Biochemist: A tryptophan, flanked by a leucine and an aspartate, marks our site on the TGS domain of human cytoplasmic threonine--tRNA ligase 2.

The target sequence is: DTSNIITVRVADGQTVQGEVWKTTPYQVAAEISQELAESTVIAKVNGELWDLDRPLEGDSSLELLT

The starting minibinder, 86 residues long, is: NMTEAELIEKIFELQVIIELGQQGIVDYPRELREAFANGPQGGETEAELAARIEELQHRLARSKRRVVKATQFKAAAQRELAIAQN

Here is the predicted structure of the unmutated complex.
């Protein structure tokens, strides 16, 4: 069952697959690299400020701010 | 160089980031106390509980770091705003 799979678009067109209500911006950053995850201070999800440990609620555009 | 309006917006955004981090500093210790008190939940193994506790500890640390850094960035932005207004 893949109904809970979400696509997260990060800068430069890169995408990461996650799970709705579970995958966080921190986890997306860590999928790209642990260095990025450790350096990120906050996220913007669809243009809205978003805690790094707050689960994503759907397919999203994600900006990781360092 | 940021305009006065851009600095005002950034200061507001940084305040939101600080408030979110402060909420984590309150919530994660409570969640940790609950995890320790209740033990494994919902068919969770002991290993899964330990991983959840470790993740909560990491989230608490991240919340603290975020508050520190956002506070520093906010202070810097406030100084720049004061210069732009004078």
């Amino acid at each position: 069952d893949t109904s809970n799979i979400i696509t997260v678009r990060v800068a430069d067109g890169q995408t990461v697959q996650g799970e709705v209500w579970k995958t966080t911006p921190y986890q997306v950053a860590a999928e790209i690299s642990q260095e990025l995850a450790e350096s990120t201070v906050i996220a913007k999800v669809n243009g809205e400020l978003w805690d790094l440990d707050r689960p994503l609620e759907g397919d999203s555009s994600l900006e990781l701010l360092t | 160089n940021m305009t006065e309006a851009e600095l005002i917006e950034k200061i507001f955004e940084l305040q939101v980031i600080i408030e979110l981090g402060q909420q984590g500093i309150v919530d994660y210790p409570r969640e940790l106390r609950e995890a320790f008190a209740n033990g494994p939940q919902g068919g969770e193994t002991e290993a899964e509980l330990a991983a959840r506790i470790e993740e909560l500890q990491h989230r608490l640390a991240r919340s603290k770091r975020r508050v520190v850094k956002a506070t520093q960035f906010k202070a810097a932005a406030q100084r720049e705003l004061a210069i732009a207004q004078n």

How do they meet?

Structural biologist: Every structure and outcome here is computed, not measured. Binder helix 1 lies against the target's I42, K44 and L49, while arginines on helix 2 pair with the target's E38, D51 and D53. Each step mutates the parent, the best design so far.

Biochemist: What does E55R+R59Y do on helix 2?

Structural biologist: The modelled interaction gets weaker. Binder E55 sits near the like-charged target D53, while R59 forms a salt bridge with it. The variant cannot be placed reliably, so I can only infer that losing the bridge outweighs any relief of repulsion.

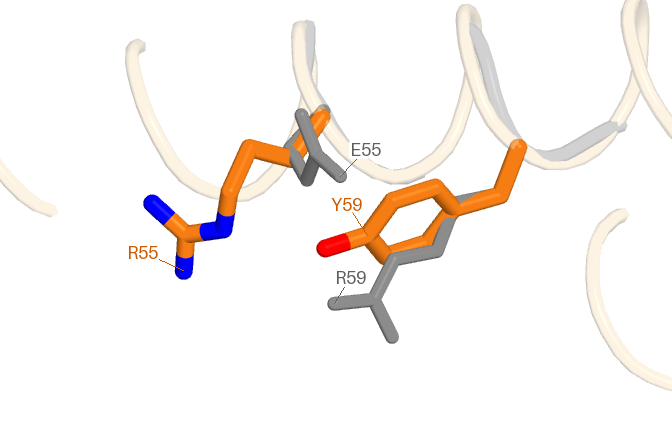
E55R+R59Y, with the parent overlaid on the new pose, old side chains gray and new ones orange; target residues, blue elsewhere, are too distant to draw. The close-ups each come from a single predicted structure, whose polar contacts are dashed; a bond that most other predictions lack is treated as absent in the text.

Biochemist: And E13Y+I17M on helix 1?

Structural biologist: Predicted affinity is about the same, so the parent stays. Y13 replaces a salt bridge to target K44 with a hydrogen bond and adds contact with L65, while M17 keeps target I42 and trades L49 for V41. Binder R59 loses its bridge, so gains and losses may cancel.

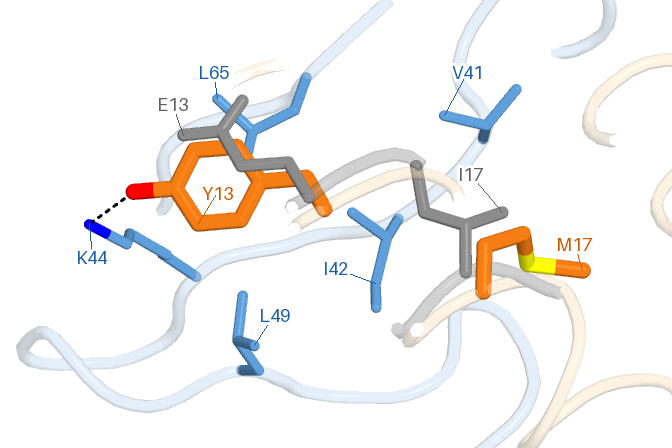
E13Y+I17M, with the parent overlaid, beside target V41, I42, K44, L49 and L65.

Biochemist: What about I17E+F73V, one on each helix?

Structural biologist: That is a poorer predicted binder. I17 rests on target I42 and L49, whereas F73 only grazes V41 and T66. A charge on that hydrophobic patch is a plausible cause, but the new pose is uncertain and neither mutation is isolated.

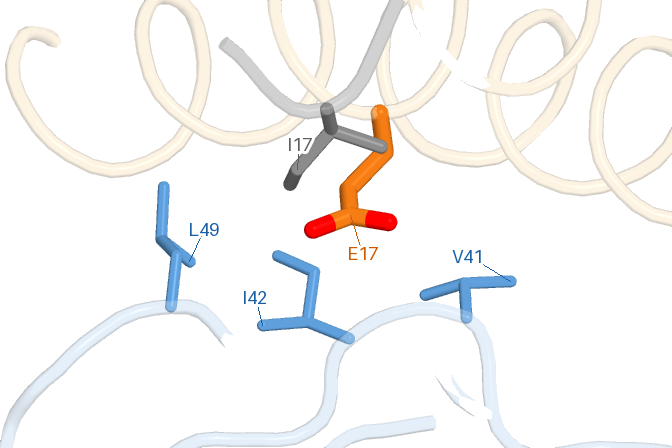
I17E beside target V41, I42 and L49.

Biochemist: How does R59A+R62L fare?

Structural biologist: Predicted affinity is far lower. Both helix 2 arginines form salt bridges with target D53, and R62 also leans on target Y26. No dependable pose emerges, but alanine and leucine cannot pair with a carboxylate, which probably matters.

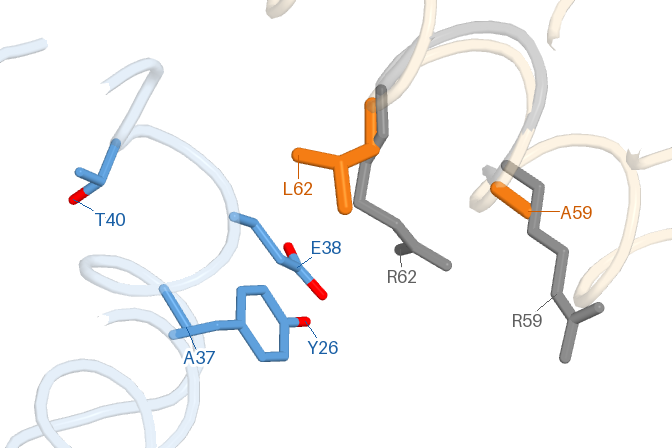
R59A+R62L, with the parent overlaid, near target Y26, A37, E38 and T40.

Biochemist: And the polar pair R62N+R66N?

Structural biologist: It is predicted to diminish binding sharply. In the parent, R62 reaches target Y26 and D53, and R66 reaches V41 and D51. Short, neutral asparagines presumably cannot stand in for both, though their placement is unclear.

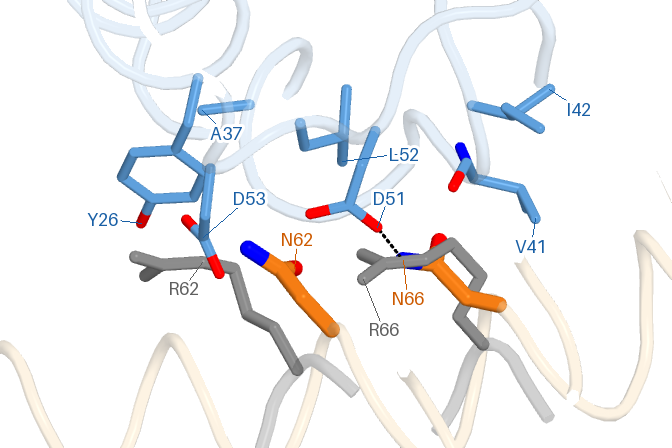
R62N+R66N among target Y26, V41, D51 and D53.

Biochemist: What happens with R66S alone?

Structural biologist: The modelled interaction is essentially unchanged, and the parent stays. Serine gives up the bridge to target D51 but hydrogen-bonds to the V41 backbone, while binder R65 and K69 gain backbone bonds to target E38 and S39. R66 seems replaceable, which casts suspicion on R62N in the previous step.

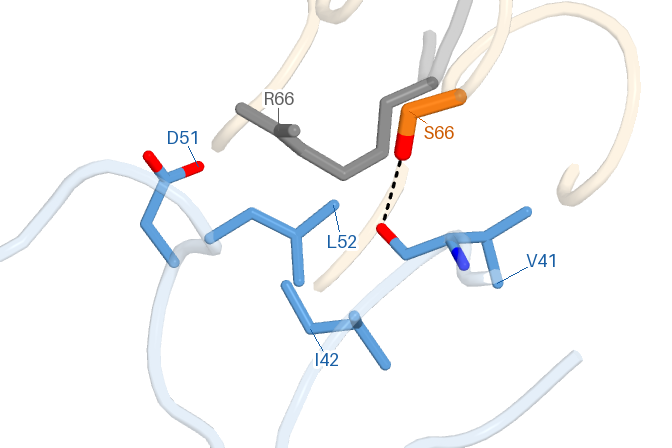
R66S beside target V41, I42, D51 and L52.

Biochemist: What comes of I17Y+R62D?

Structural biologist: A much poorer predicted binder, with no trustworthy pose. Aspartate puts a negative charge where R62 pairs with target D53, and tyrosine adds bulk where I17 meets target I42 and L49. Repulsion, crowding or both could be responsible.

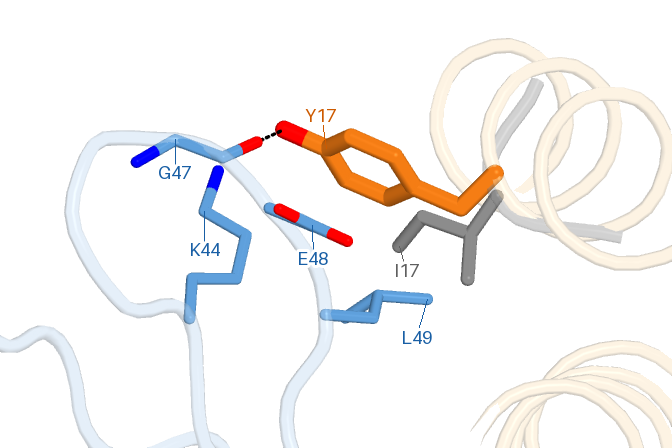
I17Y, with the parent overlaid, near target K44, G47, E48 and L49.

Biochemist: How about K10Y+L20F on helix 1?

Structural biologist: It is predicted to boost binding greatly and becomes the parent. K10 has no lasting contact, and L20 only brushes target D51. Now Y10 meets target I42, and F20 spreads across L49, D51 and the tryptophan, W50. Binder L14 also reaches target I42. The rings probably bury more surface, though the credit belongs to the pair.

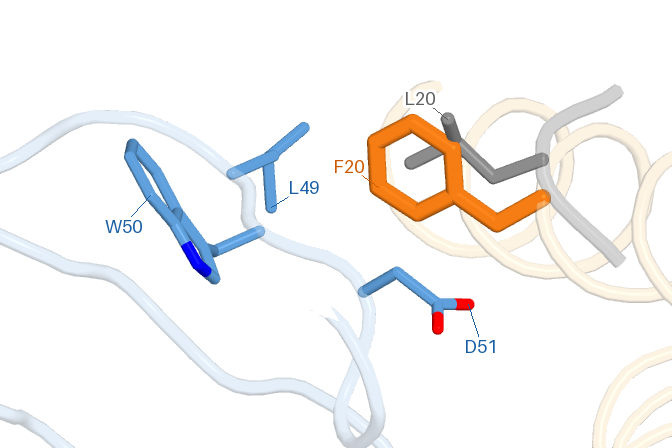
L20F beside target L49, W50 and D51.

Biochemist: What does I17A+R66I do to that parent?

Structural biologist: The modelled interaction gets slightly stronger, and both mutations carry forward. A17 touches target V41 as well as I42. R66, which in this parent meets target L52 and bridges to D53, gives way to an isoleucine against V41. Binder E9 gains a bridge to target K44, R65 loses its bridge to E38, and Y10 moves from I42 to the T66 backbone. Nonpolar cover around V41 may tip the balance.

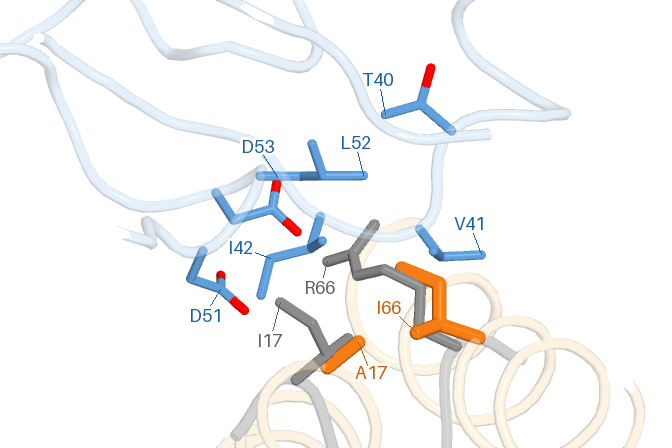
I17A+R66I among target V41, I42, L52 and D53.

Biochemist: And K69V, further along helix 2?

Structural biologist: Predicted affinity holds about level, so the mutation is not kept. The lysine's hydrogen bond to the target E38 backbone goes, and valine scarcely reaches V41. Binder R65 regains its bridge to E38, perhaps compensating.

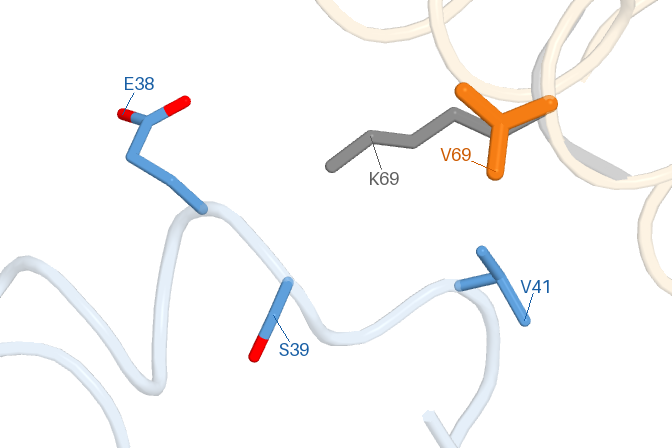
K69V near target E38, S39 and V41.

Biochemist: What is the effect of F20K?

Structural biologist: It is predicted to diminish binding. Lysine retains contact with target I42 and D51 but loses L49 and W50, and binder R59 loses its bridge to target D53. Despite the nearby aspartate, this spot seems to prefer a broad hydrophobic ring to a positive charge.

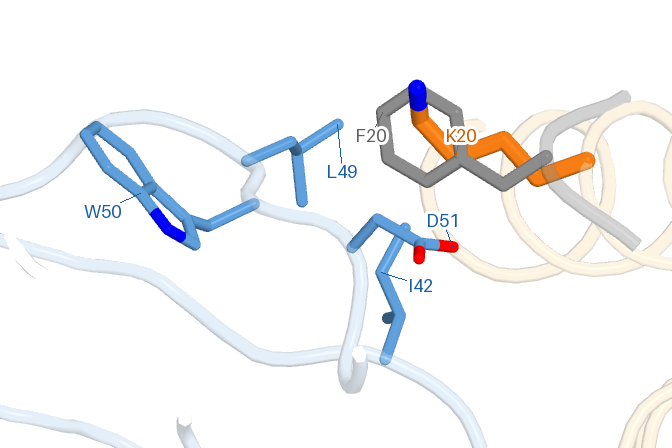
F20K beside target I42, L49, W50 and D51.

Biochemist: How does K69L compare with the parent?

Structural biologist: Predicted affinity is slightly higher, making this the new parent. Leucine exchanges the backbone bond to target E38 for contact with V41, and binder A70 and F73 settle against V41 too. Its longer reach may explain why it helps where valine does not.

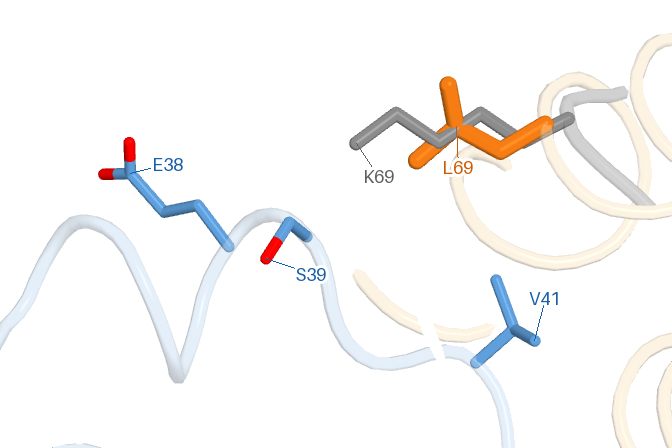
K69L near target E38, S39 and V41.

Biochemist: And next door, A70W?

Structural biologist: The modelled interaction gets far weaker. Tryptophan touches target V41 as alanine does, but over on helix 1, E13 loses its bridge to target K44 and its contact with L49, and Y10 loses its bond to T66. The bulky ring may lever the binder out of position.

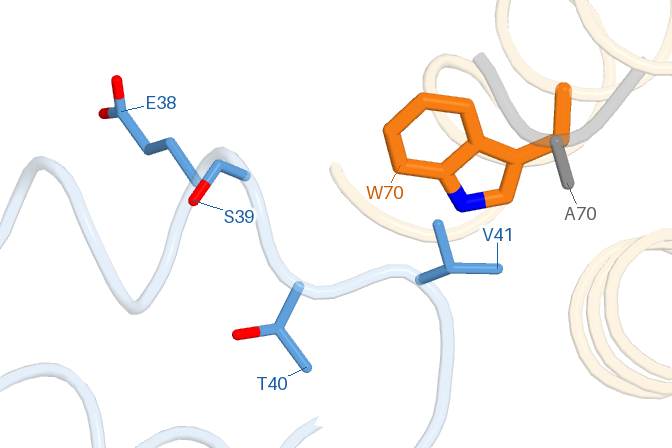
A70W near target E38, S39, T40 and V41.

Biochemist: What about F20H+Y28H on helix 1?

Structural biologist: It is a slightly poorer predicted binder, so the parent stays. H20 hydrogen-bonds to target D51 but gives up I42 and W50. Binder Y28 only skims target D53, and H28 makes no consistent contact. The new bond may not fully repay the lost packing and the R59 bridge, which also goes.

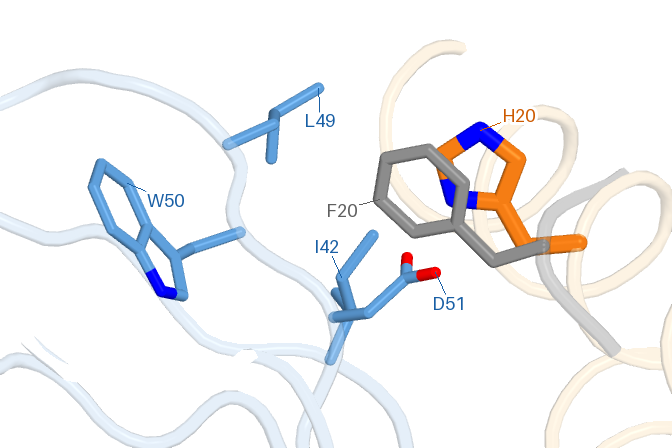
F20H beside target I42, L49, W50 and D51.

Biochemist: Which design ranks highest overall?

Structural biologist: The one carrying K10Y+I17A+L20F+R66I+K69L, a far better predicted binder than the start, with a confidently modelled interface.

Its sequence is: NMTEAELIEYIFELQVAIEFGQQGIVDYPRELREAFANGPQGGETEAELAARIEELQHRLARSKRIVVLATQFKAAAQRELAIAQN

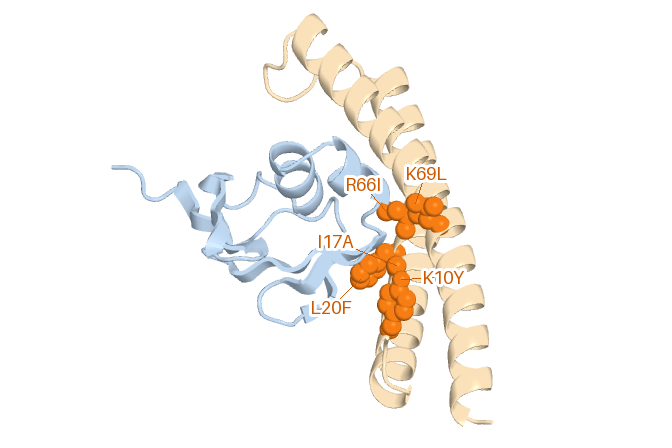
The final complex, with the target pale blue, the binder pale orange and side chains that differ from the start as orange spheres.

Biochemist: So what does this target want from a binder?

Structural biologist: The predictions favor a hydrophobic center with charged partners at its edges. On helix 1, that means aromatic F20 over target I42, W50 and D51, together with Y10 at the T66 backbone. Nonpolar F12, V16 and A17 cover target V41, I42 and L49, while acidic E9 and E13 pair with K44.

On helix 2, they favor arginines at 59 and 62 facing target D53, with I66, L69, a small A70 and F73 around target V41. They disfavor lysine at 20, tryptophan's bulk at 70 and possibly an acid at 17. They also argue for keeping R62: every variant replacing it has much lower predicted affinity, although each carries a second mutation.